# Side-chain replacements in a nanobody against holo-[acyl-carrier-protein] synthase

The target is holo-[acyl-carrier-protein] synthase from Nevskiaceae.

Target sequence: MIWGIGVDILRQERIQKVWDRHGEKFADKILGDAERAEFALNQKPVRYLAMAFAAKEAFSKALGTGFRDELGFRDAGVVREANGRPVLIYSPVLKALLSSKGISGGHVSLSDEGGMICAMVVLETAS

Starting nanobody, numbered sequentially along the chain: EVQLVESGGGVVQPGGSLRLSCVASRISDFGFGMAWYRQTPGNQRDWLATISYSGGTYYADSVKGRFTVSRDNAKNTVYLQMNSLRPEDTALYYCRDVIFDYWGQGTLVTVSS

Predicted starting complex, target first:
Amino acid sequence: MIWGIGVDILRQERIQKVWDRHGEKFADKILGDAERAEFALNQKPVRYLAMAFAAKEAFSKALGTGFRDELGFRDAGVVREANGRPVLIYSPVLKALLSSKGISGGHVSLSDEGGMICAMVVLETAS
Amino acid sequence: EVQLVESGGGVVQPGGSLRLSCVASRISDFGFGMAWYRQTPGNQRDWLATISYSGGTYYADSVKGRFTVSRDNAKNTVYLQMNSLRPEDTALYYCRDVIFDYWGQGTLVTVSS
């Protein structure tokens, strides 16, 4: 069953401005280890960061918490399977929080067009 | 470097209202996520509210329904509207950039009869 849904729309140029100013510092602030491994090999760093940021925002909307001291941008992530399919990953702290709310899993979809990024997250319950 | 400057603090009676402002004075990183905190002497800073880059707002239970966070991107300013103030709201109030962890110097709010 569906526990929650989150959607985020983001102009890539907003991430471009942060990248131009801060470069790798921005990536270090928002990406977890698995995401950083993918990012290091990605030939479009600003697009990667924009998709990651949009997915994290969509996730936080689906969960309804926003980001704060004990639940940061690095706690929720998106990596790709070999076929390119995006999948959600969670830090141990976030995994415990999801379990405490009865959330058994989630799904993520990403699309972009004309410099706009759209991310959708669906969280589900065990049933 | 981004500098965050809070203002709008002051002395107010219980039940009163204040609007705090936080201005980002140096760069265009504003709007990726801003939060309000408060601190009393000898205690850790307490999270109160967050406004995300997309405009989503989130509140601590202690202030929900009384405090409203908003922003004006044209002015690089985040606001905290505080209504129905109580003596326990007396604190030093800070804004924070949640991505890069920049903090302001704080503005003092005193609620007393």

All structures and binding effects reported here come from computation, not experiment.

## 1. Ile99 to Met

The binder's Ile99, in CDR3, rests against target Phe26, Ile30 and Phe73. The predicted effect of methionine on binding is negative, so the starting design remains the baseline. Met99 keeps these neighbours and adds Phe53. The contacts do not explain the decline, though immobilizing a more flexible chain may carry a cost.

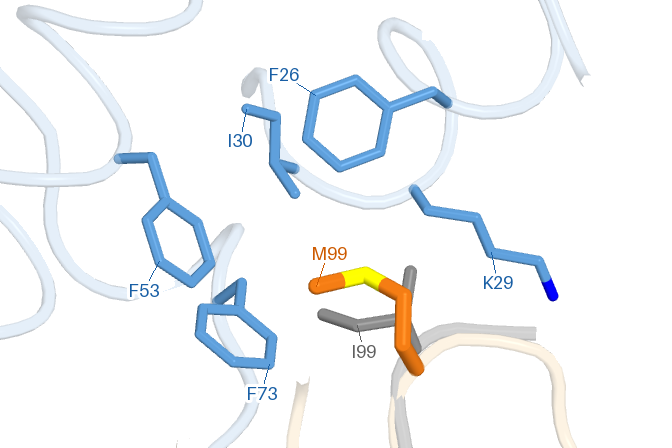
Ile99 to Met (old side chain gray, new orange) with target Phe26, Ile30, Phe53 and Phe73 (blue). Dashes in these pictures mark polar contacts in a single prediction; the text counts only contacts that most of the models share.

## 2. Tyr53 to His

In CDR2, Tyr53 lies against target Leu10, Arg14 and Phe53. Were the binder to take on histidine, the expected result would be improved binding, and this candidate becomes the baseline. His53 hydrogen-bonds to target Asp8 and Arg14 and touches Leu10, Phe53 and Glu57. A ring that both donates and accepts hydrogen bonds plausibly suits this partly charged site.

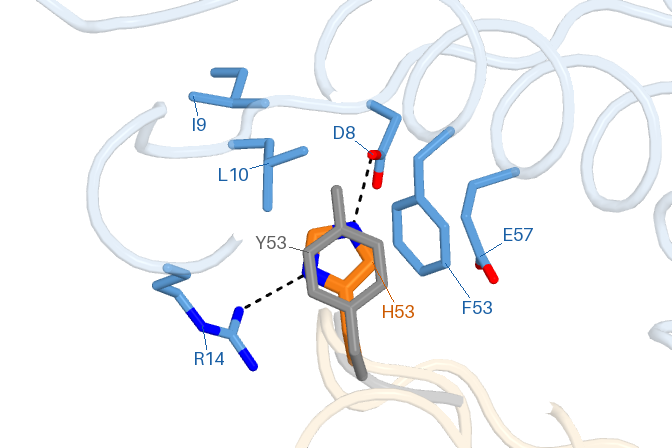
Tyr53 to His with target Asp8, Leu10, Arg14, Phe53 and Glu57.

## 3. Ser54 to Glu

Ser54 of CDR2 hydrogen-bonds to target Lys61. Provided glutamate takes its place, the binder's hold is predicted to loosen, and the baseline stands. Glu54 forms a salt bridge with Lys61 but also approaches the target's acidic Asp8 and Glu57. Repulsion from the pair may outweigh the attraction.

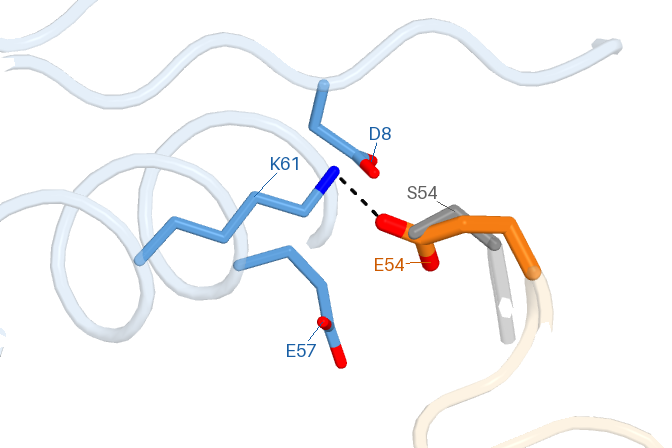
Ser54 to Glu with target Asp8, Glu57 and Lys61.

## 4. Gly31 to Lys and Ile99 to Glu

Gly31 of CDR1 grazes target Arg14, while the binder's Ile99 now meets target Phe26, Phe53 and Phe73. The computed effect of lysine and glutamate together is strongly negative, and both are dropped. No reliable bound arrangement emerges. Burying a charge among phenylalanines, or placing lysine near arginine, could be responsible.

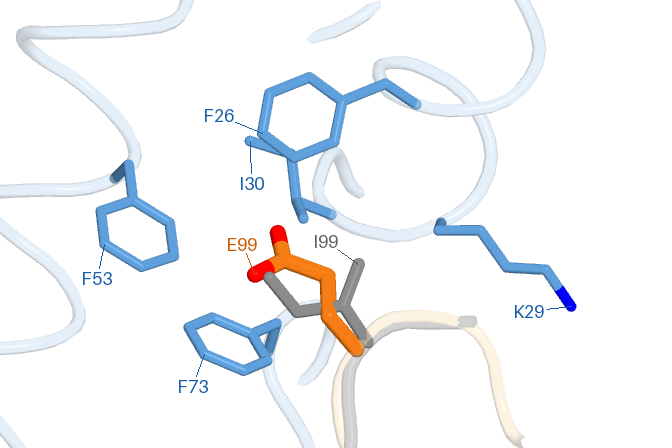
Ile99 to Glu, laid onto the earlier design's pose, with target Phe26, Phe53 and Phe73.

## 5. His53 to Ile

The binder's His53 hydrogen-bonds to target Asp8 and Arg14. Switching to isoleucine would bring a large predicted loss of binding, so histidine stays. Ile53 touches only Arg14. Binder Ser52 and Ser54 pick up hydrogen bonds to target Glu57 and Asp8, but these apparently cannot substitute for a polar ring filling the site.

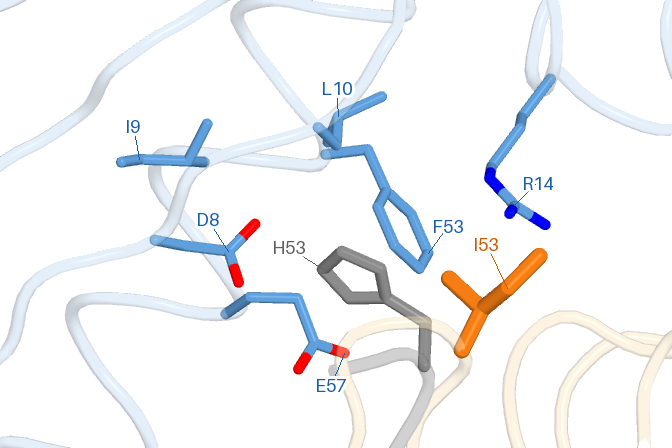
His53 to Ile with target Asp8, Leu10, Arg14, Phe53 and Glu57.

## 6. Phe30 to Asp

Phe30 of CDR1 has no lasting contact with the target. With aspartate present, the modelled grip stays about the same, and the baseline is unchanged. Asp30 gains a backbone hydrogen bond with target Arg14 but no salt bridge, suggesting that its charge contributes little.

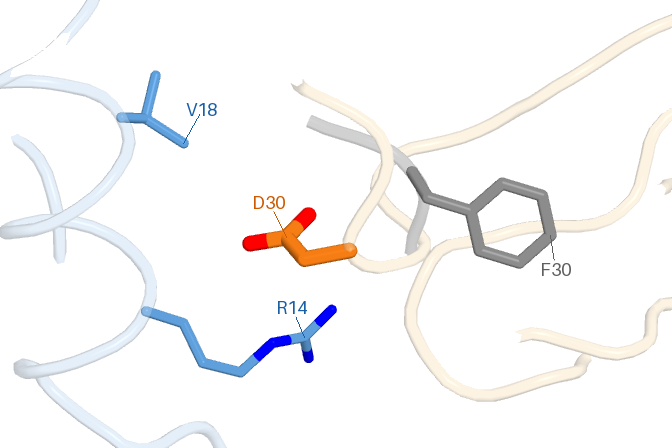
Phe30 to Asp with target Arg14 and Val18.

## 7. Phe100 to Asp

Phe100 of CDR3 nestles among target Val18, His22, Lys25, Phe26 and Lys29. The predicted effect of aspartate is strongly negative, and it is not kept. Asp100 only brushes Lys29, and binder Tyr102 loses its hydrogen bond to target Lys25. Despite its two lysines, this patch seems to reward broad nonpolar coverage over opposite charge.

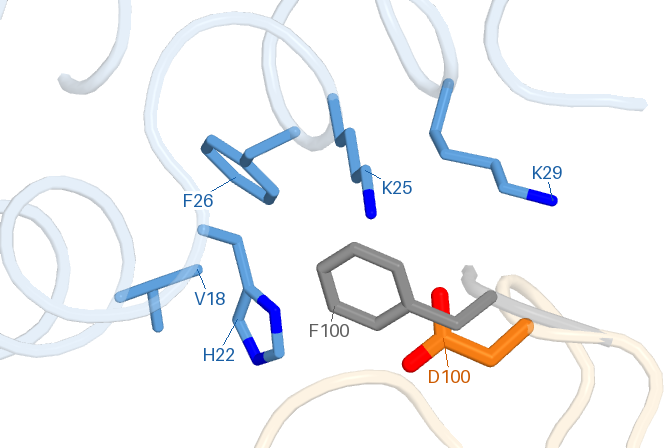
Phe100 to Asp with target Val18, His22, Lys25, Phe26 and Lys29.

## 8. Gly33 to Asp and Ser54 to Asp

Gly33 of CDR1 makes no persistent contact, and binder Ser54 hydrogen-bonds to target Lys61. Were both to become aspartate, binding would be expected to improve, making this the new baseline. Asp33 touches target Phe73, as binder Val98 now does, and Asp54 forms a salt bridge with Lys61.

The gain comes despite Asp33 lying near target Glu57, Asp54 lying near target Asp8, and binder Asp101 losing its salt bridge to target Lys29. Unlike the earlier glutamate, the shorter Asp54 avoids Glu57, which may help, but neither replacement is tested alone.

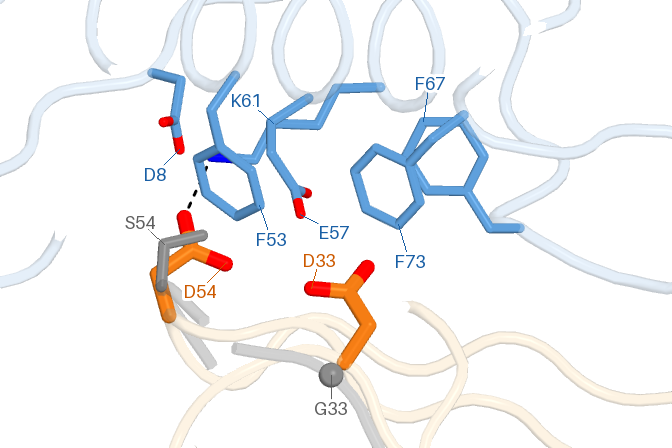
Gly33 to Asp and Ser54 to Asp with target Asp8, Glu57, Lys61 and Phe73.

## 9. Tyr58 to Lys

Tyr58 of CDR2 covers the target loop of Gly64, Thr65 and Gly66. With lysine there, the hold is predicted to loosen sharply, so tyrosine remains. Lys58 scarcely reaches Gly64, and binder Thr50 and His53 lose hydrogen bonds to the target's Phe67 backbone and Arg14, respectively. Glycines leave the backbone exposed, which probably favors a flat ring over a flexible, charged chain.

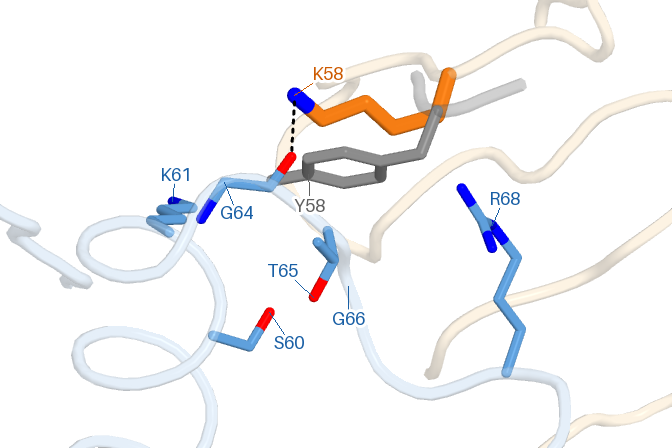
Tyr58 to Lys with target Gly64, Thr65 and Gly66.

## 10. Phe30 to Asp and Val98 to Leu

Binder Phe30 lacks a steady partner, while Val98 of CDR3 touches target Phe73. The computed effect of aspartate and leucine together is positive, and both enter the baseline. Asp30 lies against target Arg14 with a backbone hydrogen bond, and Leu98 meets target Phe67. Since Asp30 alone was neutral on an earlier baseline, leucine's longer nonpolar reach is the likelier source of the gain.

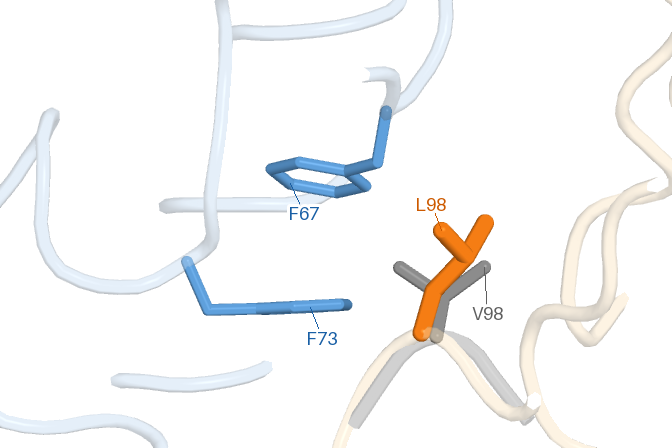
Val98 to Leu with target Phe67 and Phe73.

## 11. Asp54 to Gln and Tyr58 to Ser

Binder Asp54 pairs with target Lys61, and binder Tyr58 spans target Gly64 to Gly66. Were they to become glutamine and serine, the predicted result would be much weaker binding, so the baseline stands. Gln54 hydrogen-bonds to target Asp8, and Ser58 to the Thr65 backbone. These bonds seem a poor exchange for a salt bridge and a ring, though the two costs cannot be separated.

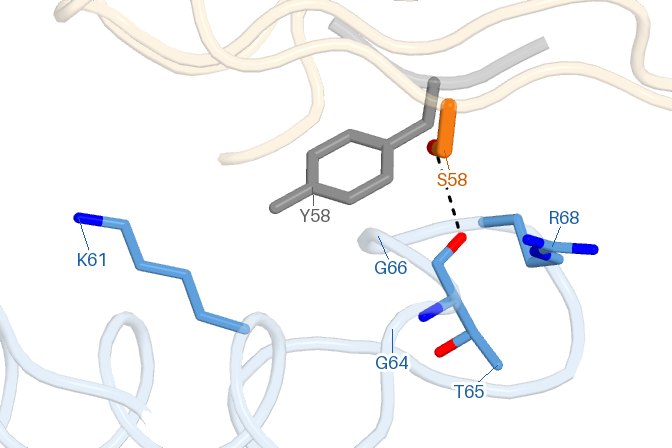
Tyr58 to Ser with target Gly64, Thr65 and Gly66.

## 12. Phe32 to Lys and Ile99 to Phe

Phe32 of CDR1 sits against target Arg14, Ile15, Val18 and Phe53, and binder Ile99 against target Phe26, Phe53 and Phe73. Provided lysine and phenylalanine replace them, the modelled hold slackens greatly, and neither is retained. Phe99 keeps the same partners, whereas Lys32 only skims Arg14. Lost nonpolar contact at position 32 is a likely cause, although crowding by Phe99 is not excluded.

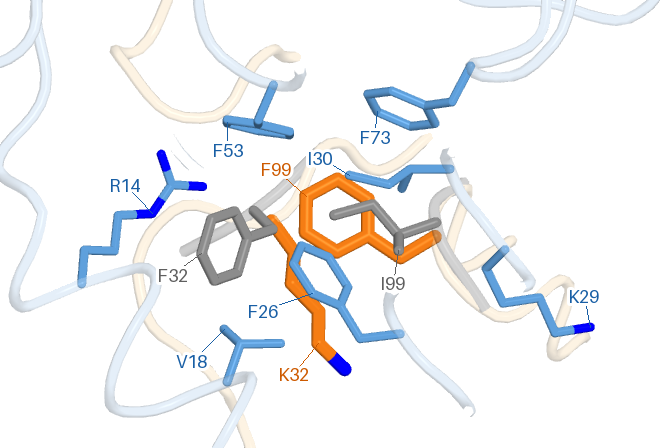
Phe32 to Lys and Ile99 to Phe with target Arg14, Val18, Phe26, Phe53 and Phe73.

## 13. Phe32 to Leu and Ile99 to Val

The same two binder residues, which share target Phe53 as a neighbour, become leucine and valine. The predicted effect is neutral, leaving the baseline in place. Leu32 retains only Phe53, and Val99 keeps target Phe26 and Phe73. The shrinking contact has no evident cost, perhaps because both side chains remain hydrophobic.

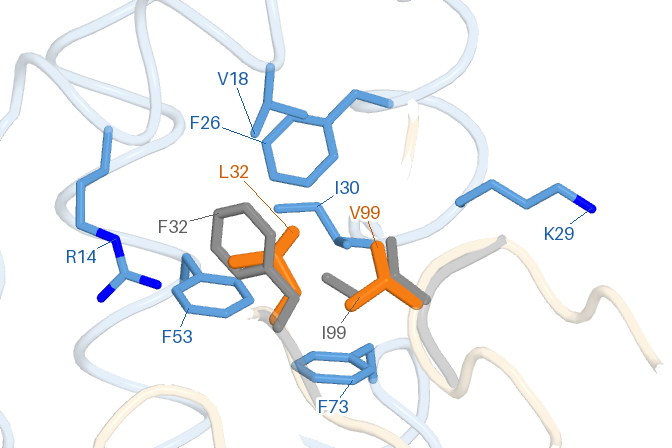
Phe32 to Leu and Ile99 to Val with target Arg14, Val18, Phe26, Phe53 and Phe73.

## 14. Phe32 to Asn

Binder Phe32, lying against target Arg14, Ile15, Val18 and Phe53, is now replaced alone. Asparagine would bring an expected loss of binding and is not adopted. Asn32 has just a glancing contact with Arg14. Since leucine is of similar size and was tolerated alongside Val99, polarity is the more likely problem.

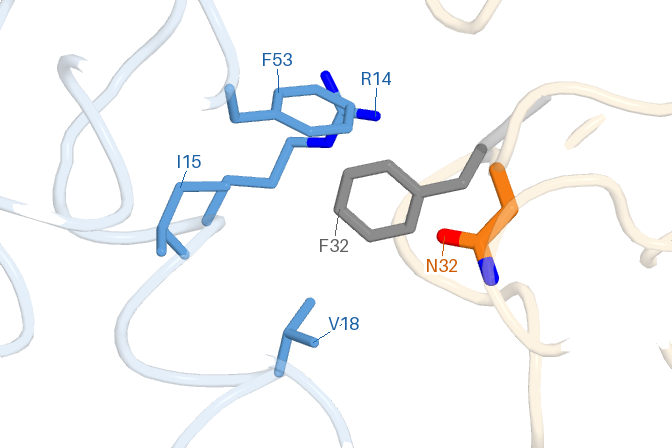
Phe32 to Asn with target Arg14, Ile15, Val18 and Phe53.

## 15. Tyr58 to Met and Tyr102 to Asp

Binder Tyr58 covers the target's glycine loop, and Tyr102 of CDR3 hydrogen-bonds to target Lys25. With methionine and aspartate present, the grip is predicted to weaken greatly, and both are discarded. Met58 still touches the loop, but Asp102 finds no stable partner, and binder Thr50 again loses its bond to the target's Phe67 backbone. Either missing tyrosine could account for the decline.

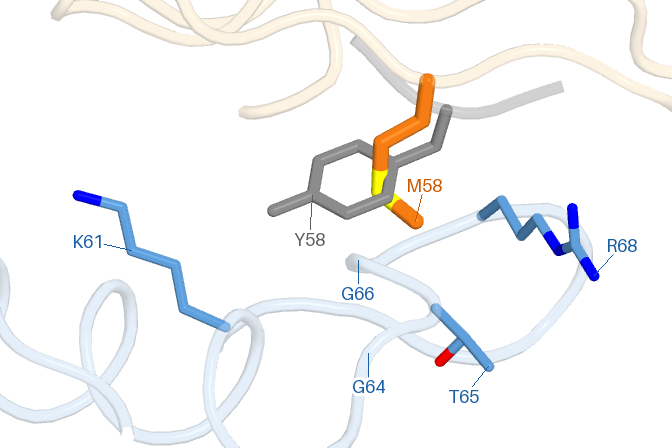
Tyr58 to Met with target Gly64, Thr65 and Gly66.

## 16. Asp30 to Gly and His53 to Tyr

Binder Asp30 contacts target Arg14, and binder His53 hydrogen-bonds to target Asp8 and Arg14. The computed effect of glycine and tyrosine together is neutral, so the baseline is kept. Gly30 loses contact, while Tyr53 hydrogen-bonds to Asp8 and the target's Ile9 backbone. The starting tyrosine lacked these bonds, which may explain why the ring now appears competitive with histidine.

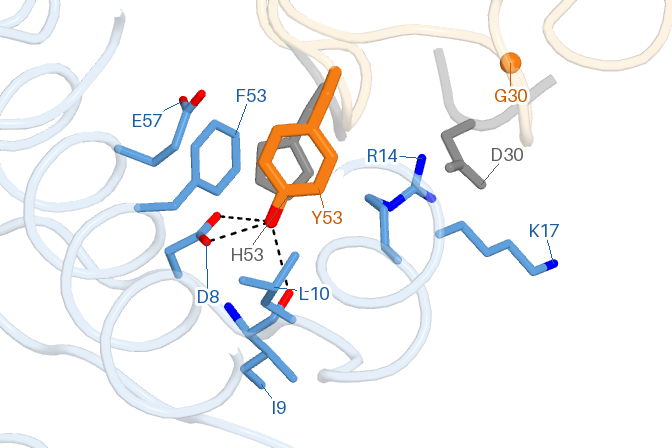
Asp30 to Gly and His53 to Tyr with target Asp8, Ile9, Leu10, Arg14, Phe53 and Glu57.

## 17. Asp30 to Thr and Phe100 to Glu

Binder Asp30 adjoins target Arg14, and binder Phe100 covers target Val18, His22, Lys25, Phe26 and Lys29. Were they to become threonine and glutamate, predicted binding would decline, so neither is carried forward. Thr30 makes no steady contact, and Glu100 keeps only His22 and a backbone hydrogen bond with Lys29. Given the tolerance seen at position 30, the missing ring is the probable cause.

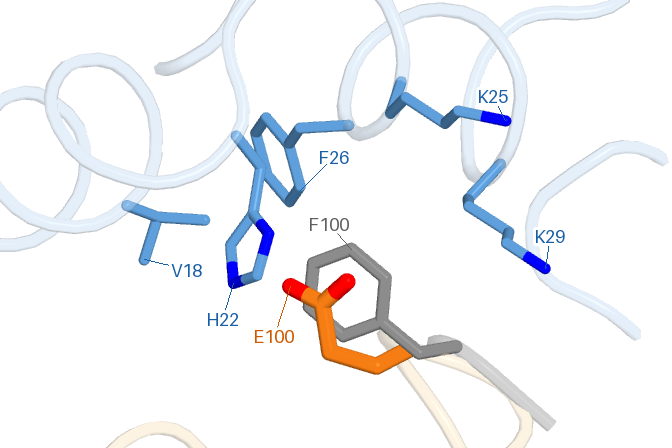
Phe100 to Glu with target Val18, His22, Lys25, Phe26 and Lys29.

## What the predictions favor

The best design is candidate 10, which carries Phe30 to Asp, Gly33 to Asp, Tyr53 to His, Ser54 to Asp and Val98 to Leu. Its predicted binding is far better than the starting design's, and its interface is modelled with confidence.

Final sequence: EVQLVESGGGVVQPGGSLRLSCVASRISDDGFDMAWYRQTPGNQRDWLATISHDGGTYYADSVKGRFTVSRDNAKNTVYLQMNSLRPEDTALYYCRDLIFDYWGQGTLVTVSS

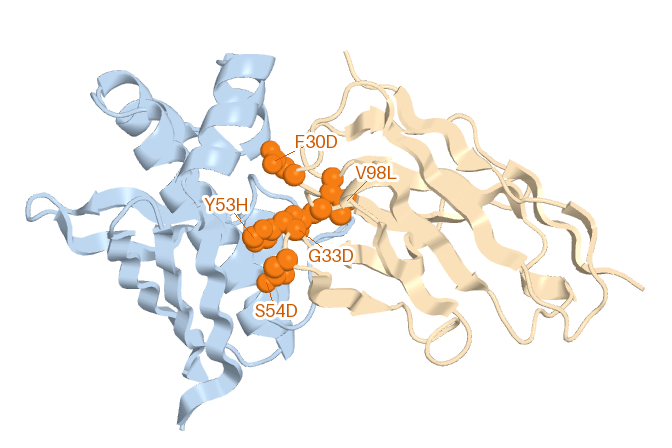
The final complex, with the target pale blue, the binder pale orange and side chains that differ from the start as orange spheres.

The predictions favor a hydrophobic core built from binder Phe32 (or possibly leucine), Leu98, a branched residue such as Ile99, and Phe100. These cover target Val18, Phe26, Phe53, Phe67 and Phe73. They also favor binder Tyr58 over the target's glycine loop, and a hydrogen-bonding ring at binder position 53, beside target Asp8 and Arg14.

Binder Asp54, facing target Lys61, is favored in combination with Asp33, while position 30 appears permissive. Binder Tyr37 and Arg96 engage target Asp69, and Trp47 meets target Arg68, but their importance is untested.

The modelled results argue against charged or polar residues in the core, glutamate at position 54, isoleucine at position 53, and giving up the rings at positions 58 and 100. A nearby opposite charge on the target is not reason enough to sacrifice nonpolar contact.